Student: The target is a cadherin-like domain-containing protein from Gammaproteobacteria, with this sequence: KDDSFTDGSETETVDEDGSLTDNVLTGTSSVDGPVTVKGFSVDINGDGTAESFTPGQTATIQGVGTLSIASNGDYTFTPVADYNGDVPVVSYTVTDGDTDVDSTLTIDINA

The starting antibody Fv is: VH: EVQLQQSGAELVKPGASVKLSCTASGFTLTNDSLHWVKQRPEQGLEWIGRIMQENGYTKYDPKFQGKATITADTSSNTAYLQLSSLTSEDTAVYYCAREDGWEYWGQGTTLTVSS VL: DIVLTQSQKFMSTSVGDRVSVTCKASQNVDDFFAWYQQKPGQSPKALIYSAKNRASGVPDRFTGSGSGTDFTLTISNVQSEDLAEYFCQQLDSTPLTFGGGTKLEIK

Predicted complex (target, then binder):
């Protein structure tokens, strides 16, 4: 049984005072079945160590914004007001029930 | 307020089927998974399976395939657990739980299978 | 299936004490791991997600630690309301599995 699949890392852009809703699994498929997000992680306190979250939970990234990624890949990122700096890169794990793949989400904030 | 409300206790005979429900209130079930868990005092907590509410995709513990069927009706914000060919081993409390950190659990439904 | 073993089925402690509940996974689960509290007649209540993060409204006296295969829930300054059963869960691989539970009694 073939258990391989691929997922592309994502880069997305959001306006400084807006919010971004999109899907990290767009264009991702597996011949072995539906793919889901298993978890995600992001450095929430600026200490260089990512904290891990379950799908659907909201990560509050201090001084940056909030992020949630659901099992179906839908995510929402909302920057704090007037923030236009860097967003820590988000790592997430995708599975087809058999094989896991780690991917990244990069969010750029427009000034 | 966010809640998962489960259907009431059931007393059923061996060989029958039963359909338990779990209704969300205070939010719309969308892109989360909803899980079903069985609890018996001697066997503890056993994961039955989950459904992704948006697309209806399911995953089951193999031990429950053929026994359990999980469905959802997004228009009524309700998920269902159907259990078939009931035996005394199916006597348990059944919980639904939302995947959002597993912080939202229904109150549990007691199923008693008795001759 | 990933087996989670909570080697202590029962533990007894006193108000103000510090107690540690352990859970061992039969294989690496990274930090896809959670702890729950269940009081008699109630649903499980999430305490810890992702091995070490406290769930909403959980007092600071509950801390989770560990990764991979060895996990610990520590309750500092035990309170009388902490009388409950504590379960671990792995969320790394389906079927998702739970530990057998540890009943904490308060003298």
């Amino acid at each position: 049984k073939d258990d391989s699949f691929t997922d592309g890392s994502e880069t997305e852009t959001v306006d400084e005072d807006g919010s971004l809703t999109d899907n990290v699994l767009t264009g991702t498929s597996s011949v072995d079945g539906p793919v889901t997000v298993k978890g995600f992680s992001v450095d929430i306190n600026g200490d260089g160590t990512a904290e891990s979250f379950t799908p659907g939970q909201t990560a509050t990234i201090q001084g940056v914004g909030t992020l949630s990624i659901a099992s179906n890949g839908d995510y929402t990122f909302t920057p704090v007001a007037d923030y236009n700096g860097d967003v820590p890169v988000v790592s997430y794990t995708v599975t087809d029930g058999d094989t896991d793949v780690d991917s990244t989400l990069t969010i750029d904030i427009n000034a | 307020e966010v809640q998962l409300q489960q259907s009431g206790a059931e007393l059923v005979k061996p060989g029958a089927s039963v359909k338990l429900s779990c209704t969300a209130s205070g939010f719309t079930l969308t892109n989360d998974s909803l899980h079903w868990v069985k609890q018996r005092p001697e066997q503890g907590l056993e994961w039955i399976g989950r459904i992704m509410q948006e697309n209806g995709y399911t995953k089951y513990d193999p031990k429950f395939q053929g026994k359990a069927t999980i469905t959802a009706d997004t228009s009524s914000n309700t998920a269902y657990l159907q259990l078939s060919s009931l035996t005394s081993e199916d006597t348990a409390v059944y919980y639904c739980a939302r995947e959002d950190g597993w912080e939202y659990w229904g109150q549990g439904t007691t199923l008693t299978v008795s001759s | 299936d990933i087996v989670l073993t909570q080697s202590q089925k029962f533990m007894s402690t006193s108000v103000g004490d510090r107690v540690s509940v352990t859970c061992k996974a039969s294989q690496n689960v990274d930090d896809f791991f959670a702890w729950y509290q269940q009081k008699p007649g109630q649903s499980p209540k999430a305490l810890i997600y992702s091995a070490k993060n406290r769930a909403s409204g959980v007092p600071d006296r509950f801390t989770g630690s560990g990764s991979g295969t060895d996990f610990t829930l520590t309750i500092s300054n035990v309170q009388s309301e902490d009388l409950a059963e504590y379960f671990c869960q792995q969320l790394d691989s389906t079927p998702l599995t739970f530990g057998g539970g540890t009943k904490l009694e308060i003298k």

Tutor: Everything said here about structures and binding comes from computed predictions rather than measurements.

Student: Numbering each chain sequentially, with HC and LC marking the antibody's heavy and light chains and unmarked residues belonging to the target, what does HC G101D + LC Y49F + LC N53L do?

Tutor: HC Gly101 hydrogen-bonds through its backbone to Thr54, LC Tyr49 rests against Phe53 and Gln57, and LC Asn53 bonds to the Ser52 backbone. The variant ranks far worse, with no reliable pose. Leucine cannot make that side-chain bond, but any of the substitutions could be responsible.

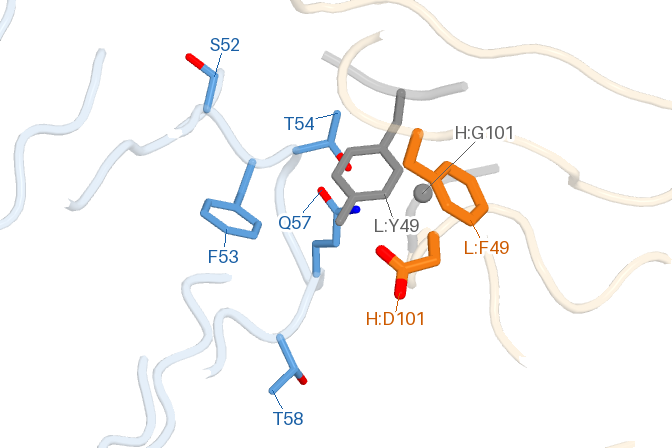
LC Y49F and HC G101D near target Phe53, Thr54 and Gln57, with old side chains gray, new ones orange and target residues blue. Each close-up shows one of several predicted models, with close polar atoms joined by dashes; the discussion ignores those that don't recur across predictions.

Student: What about HC M52H + HC E99Y + LC N53W?

Tutor: HC Met52 lies against Thr36 and Asn72, HC Glu99 grazes Thr54, Pro55 and Ser71, and LC Asn53 bonds to Ser52. This ranks far worse and cannot be placed confidently. Three rigid rings may be hard to accommodate.

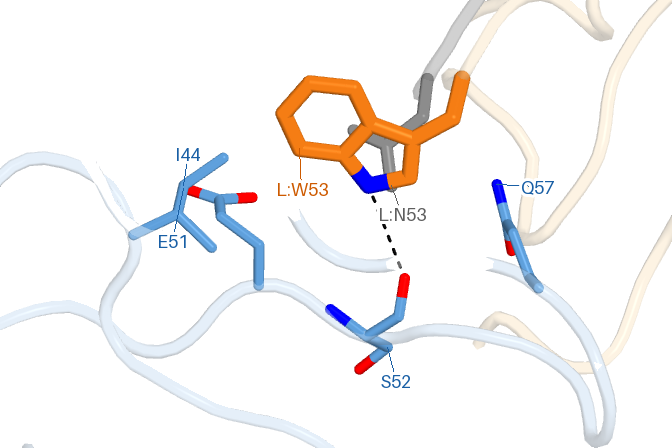
LC N53W near target Glu51 and Ser52.

Student: And HC S33A + LC N53Q?

Tutor: HC Ser33 only brushes Ser71, while LC Asn53 has its Ser52 bond. The ranking is about the same, so the starting design remains the template, our running best. HC Ala33 makes no lasting contact, and the longer LC Gln53 bonds to Glu51 instead. That may offset the loss of the HC Gly101 bond to Thr54 and the LC Tyr49 contact with Phe53.

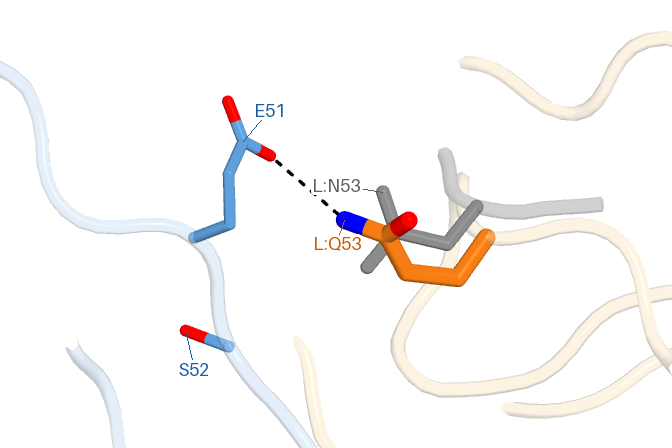
LC N53Q beside target Glu51 and Ser52.

Student: How does HC G101N + LC S50L fare?

Tutor: HC Gly101 bonds to Thr54, and LC Ser50 sits against Ser52, bonding to its backbone. The pair ranks far worse, without a dependable pose. Both substitutions add bulk, which might crowd this stretch of the target.

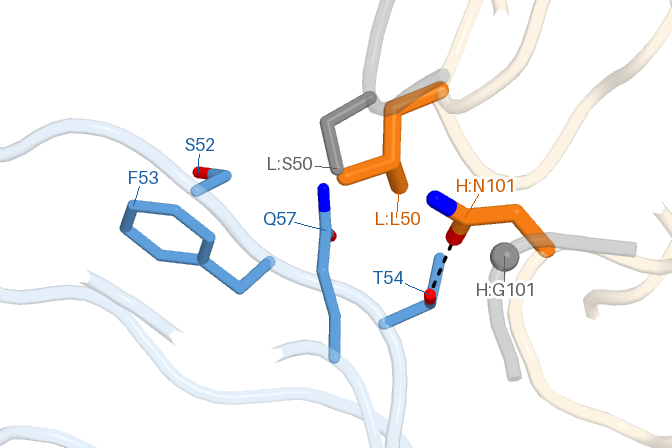
LC S50L and HC G101N near target Ser52 and Thr54.

Student: What happens with HC N31D + LC D31I + LC L91V?

Tutor: HC Asn31 lightly touches Ala70 and Asn72, LC Asp31 hydrogen-bonds to Ser52, and LC Leu91 skims Lys38. The result ranks far worse, and its placement is uncertain. Isoleucine cannot keep the serine bond, and the new aspartate might be repelled by nearby Asp74.

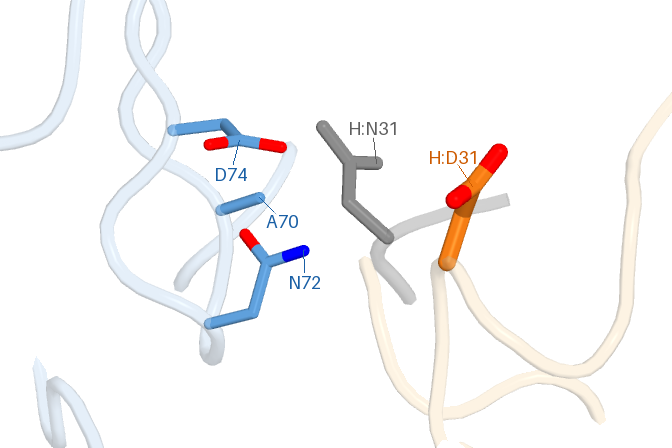
HC N31D near target Ala70, Asn72 and Asp74.

Student: And HC M52V + HC E99S + LC S50N?

Tutor: These replace the methionine against Thr36 and Asn72, the glutamate near Pro55, and the serine bonded to Ser52. The variant ranks far worse, with no trustworthy pose. Valine may lack methionine's reach, though its effect cannot be separated from the others.

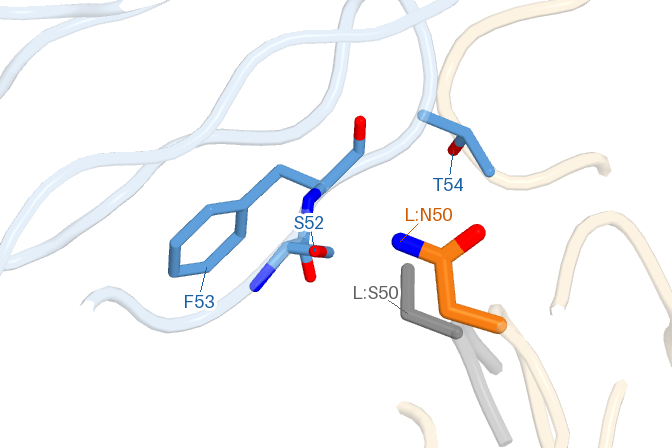
LC S50N near target Ser52, Phe53 and Thr54.

Student: What of HC N31Q + LC S50G + LC D92E?

Tutor: HC Asn31 grazes Ala70 and Asn72, and LC Ser50 bonds to Ser52. LC Asp92 holds Lys38 by a salt bridge and a backbone hydrogen bond, despite the like charge of Asp100 nearby. This ranks far worse, and no convincing pose emerges. Glycine removes a bonding hydroxyl, while glutamate's extra length could misplace the charge.

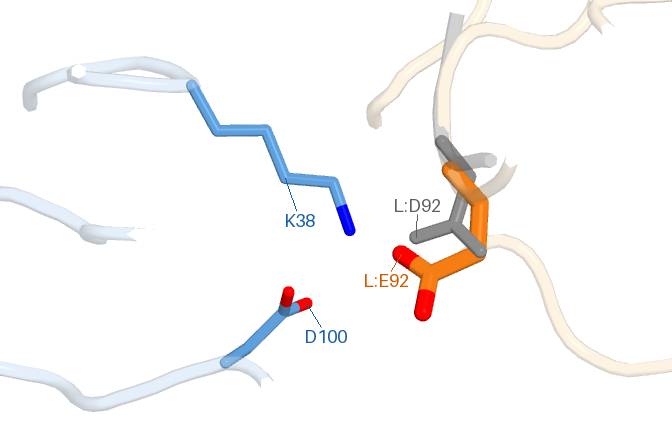
LC D92E near target Lys38 and Asp100.

Student: How about HC N31V + HC E54D + HC Y57D?

Tutor: HC Asn31 skims Ala70 and Asn72, HC Glu54 hydrogen-bonds to Asn72, and HC Tyr57 leans on Pro34. The combination ranks better and becomes the template. HC Val31 packs against Asn72, the shorter HC Asp54 keeps the bond, and HC Asp57 just reaches Pro34. A closer fit around Asn72 plausibly outweighs losing the ring.

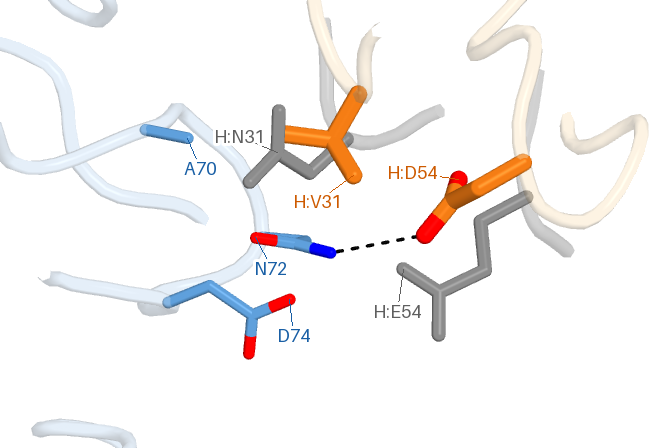
HC N31V and HC E54D near target Ala70, Asn72 and Asp74.

Student: On that template, what does HC S33L + LC N53Q do?

Tutor: HC Ser33 brushes Ser71, while LC Asn53 lies against Glu51 and bonds to the Ser52 backbone. The variant ranks better, and both substitutions carry forward. HC Leu33 packs on Ser71, HC Val31 gains backbone-to-backbone bonds with Ser71 and Asn72, and HC Asp57 settles against Pro34. LC Gln53 hardly touches the target, so I suspect the leucine helps seat CDR-H1, the first heavy-chain loop.

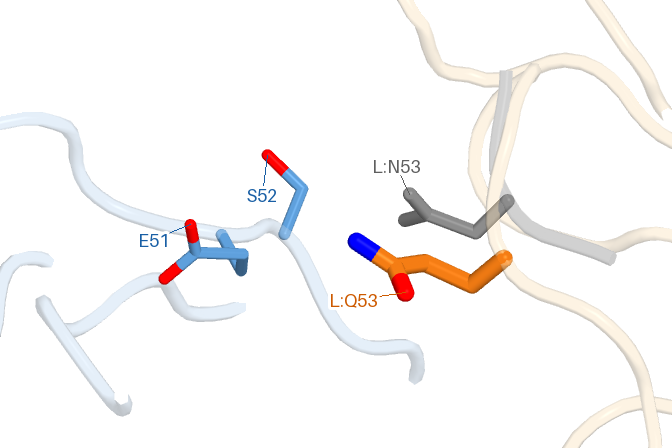
LC N53Q next to target Glu51 and Ser52.

Student: What about HC V31A + LC F32K?

Tutor: HC Val31 packs against Ala70 and Asn72 alongside those backbone bonds, and LC Phe32 lies against Lys38. This ranks far worse. HC Ala31 keeps only the backbone bond to Asn72, and LC Lys32 scarcely meets Lys38. LC Gln53 gains a Ser52 bond, but LC Tyr49 leaves Phe53. Lost packing and two neighboring positive charges are likely costs.

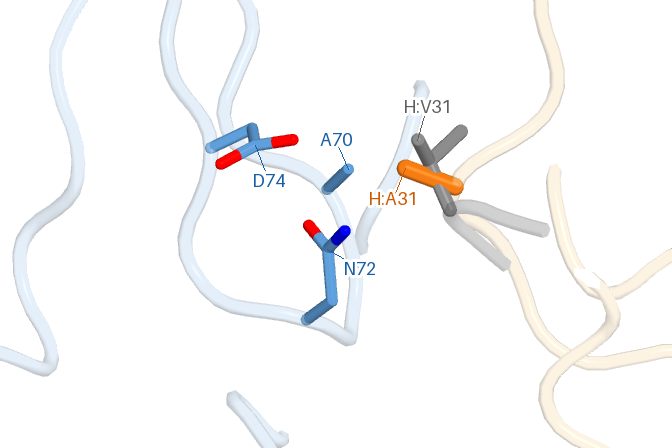
HC V31A near target Ala70, Asn72 and Asp74.

Student: And LC F32W + LC D92P?

Tutor: Both old residues engage Lys38, the phenylalanine by packing and the aspartate by charge and a backbone bond. The variant ranks far worse, leaving the pose unresolved. Proline cannot form the salt bridge and constrains the backbone, while tryptophan may be too large.

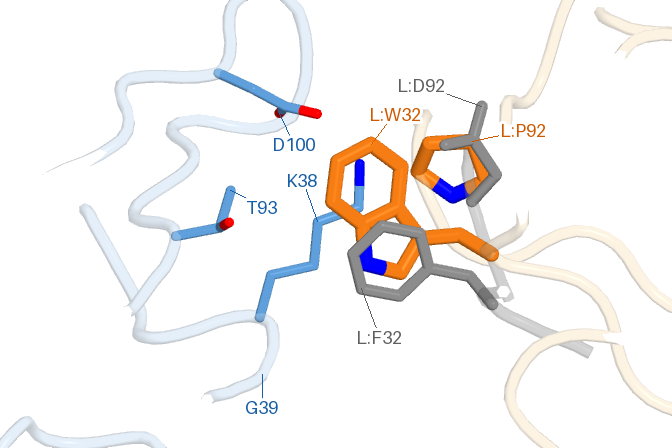
LC F32W and LC D92P near target Lys38, Thr93 and Asp100.

Student: What comes of HC D32N + HC Q53P + LC T94L?

Tutor: HC Asp32 lightly touches Pro55, Gly56, Ala70 and Ser71, HC Gln53 has no persistent contact, and LC Thr94 grazes Gly97. This ranks better and is the new template. HC Asn32 packs on Ala70 and bonds to the Ser71 backbone, and the HC Leu33 backbone now bonds to Ser71. Unlike aspartate, asparagine can donate a side-chain hydrogen bond, which may explain the gain. The other substitutions add no contacts, though proline could stiffen its loop.

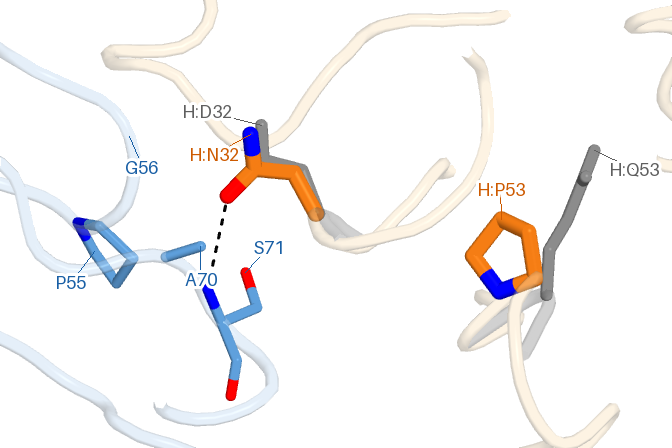
HC D32N and HC Q53P with target Pro55, Gly56, Ala70 and Ser71.

Student: How does HC V31I + HC E99D + HC G101Y compare?

Tutor: HC Val31 sits on the Ala70 to Asn72 loop, HC Glu99 now packs on Pro55, and HC Gly101 bonds to Thr54. It ranks far worse. HC Tyr101 keeps that bond and packs on Thr54 and Gln57, HC Asp99 bonds to Ser71, and LC Tyr49 bonds to Gln57. However, HC Ile31, Asn32 and Leu33 all lose their Ser71 bonds, suggesting that these matter more than the new contacts.

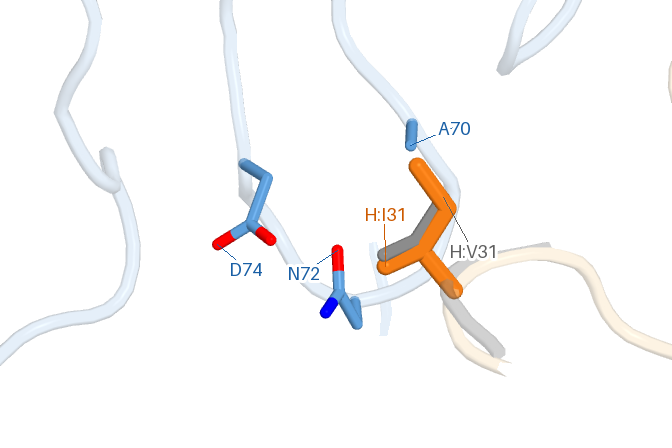
HC V31I near target Ala70, Asn72 and Asp74.

Student: And HC D57I + HC G101Y + LC Y49D?

Tutor: HC Asp57 rests on Pro34, HC Gly101 bonds to Thr54, and LC Tyr49 covers Phe53, Thr54 and Gln57. The variant ranks far worse. HC Ile57 stays on Pro34, and LC Asp49 touches Thr54 and bonds to Gln57, but misses Phe53. HC Tyr101 makes only glancing contact. HC Asn32 leaves Ala70, HC Leu33 loses its Ser71 bond and HC Glu99 leaves Pro55, so the heavy chain may be shifting.

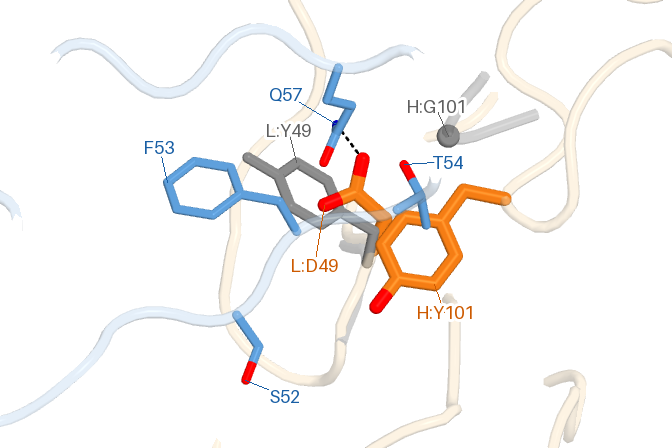
LC Y49D and HC G101Y near target Phe53, Thr54 and Gln57.

Student: What does LC F32Y + LC Q53R + LC L94E do?

Tutor: LC Phe32 packs on Lys38 and Thr93, LC Gln53 skims Glu51 and Ser52, and LC Leu94 brushes Gly97. This ranks far worse, with no credible pose. The old contacts do not reveal which substitution is responsible.

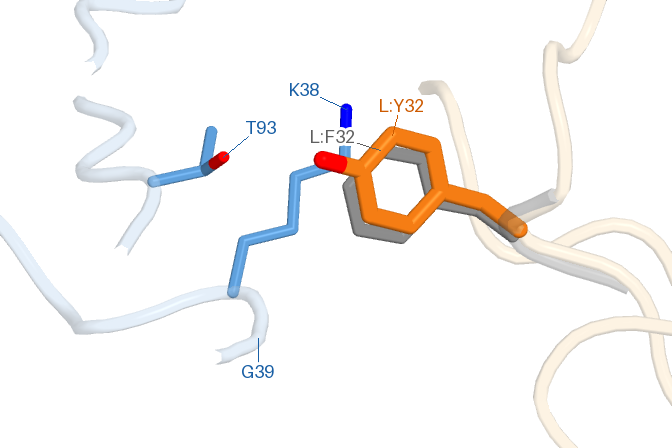
LC F32Y near target Lys38 and Thr93, with the variant laid onto the earlier design's pose.

Student: And HC L33T + HC G101E + LC S50A?

Tutor: HC Leu33 packs on and bonds to Ser71, HC Gly101 bonds to Thr54, and LC Ser50 rests against Ser52. The variant ranks worse. HC Glu101 trades Thr54 for a backbone bond with Pro55 and packing on Gly56 and Gln57. LC Ala50 touches Ser52 and Phe53, and HC Met52 and Asp100 gain contacts. Yet HC Thr33 disengages, and HC Val31 loses Ala70 and its backbone bonds. Loosening CDR-H1 again seems the likely cost.

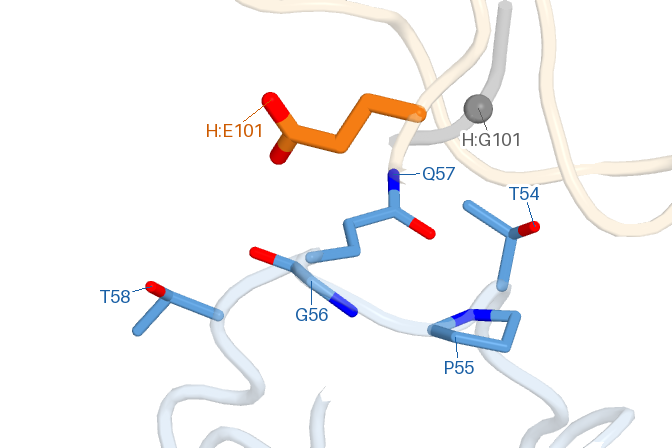
HC G101E near target Thr54, Pro55, Gly56 and Gln57.

Student: Which design is best overall?

Tutor: The one carrying HC N31V + D32N + S33L + Q53P + E54D + Y57D and LC N53Q + T94L. It ranks far better than the start and has a confidently predicted interface: VH: EVQLQQSGAELVKPGASVKLSCTASGFTLTVNLLHWVKQRPEQGLEWIGRIMPDNGDTKYDPKFQGKATITADTSSNTAYLQLSSLTSEDTAVYYCAREDGWEYWGQGTTLTVSS VL: DIVLTQSQKFMSTSVGDRVSVTCKASQNVDDFFAWYQQKPGQSPKALIYSAKQRASGVPDRFTGSGSGTDFTLTISNVQSEDLAEYFCQQLDSLPLTFGGGTKLEIK

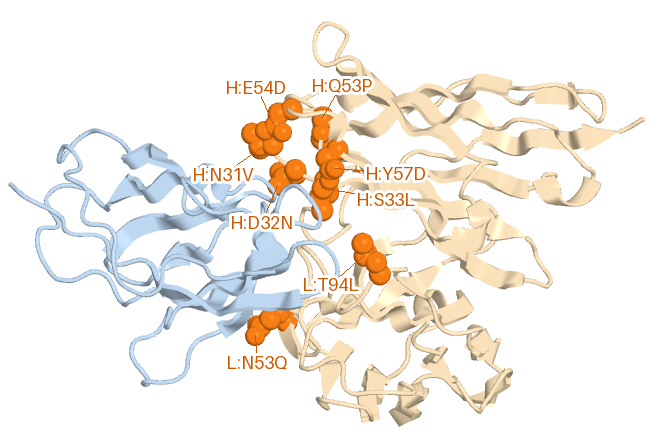
The final complex, with the target pale blue, the binder pale orange and side chains that differ from the start as orange spheres.

Student: So what does this target want from a binder?

Tutor: The predictions favor a close fit to its Ala70 to Asn72 loop: compact, hydrophobic valine at HC 31, a neutral hydrogen-bond donor at HC 32 and leucine at HC 33. HC Met52 adds flexible packing, and HC Asp54 accepts a bond from Asn72.

Along Ser52 to Gln57, they favor aromatic LC Tyr49, small polar LC Ser50, hydrogen-bonding LC Asp31 and tiny HC Gly101, with HC Glu99 and Asp100 lying alongside. Lys38 is best met by the ring of LC Phe32 and the negative charge of LC Asp92.

They argue against a side chain at HC 101, replacing LC Ser50, putting positive charge beside Lys38, and gaining contacts at the expense of the Ser71 bonds. Because every variant combines substitutions, each single-position preference remains an inference.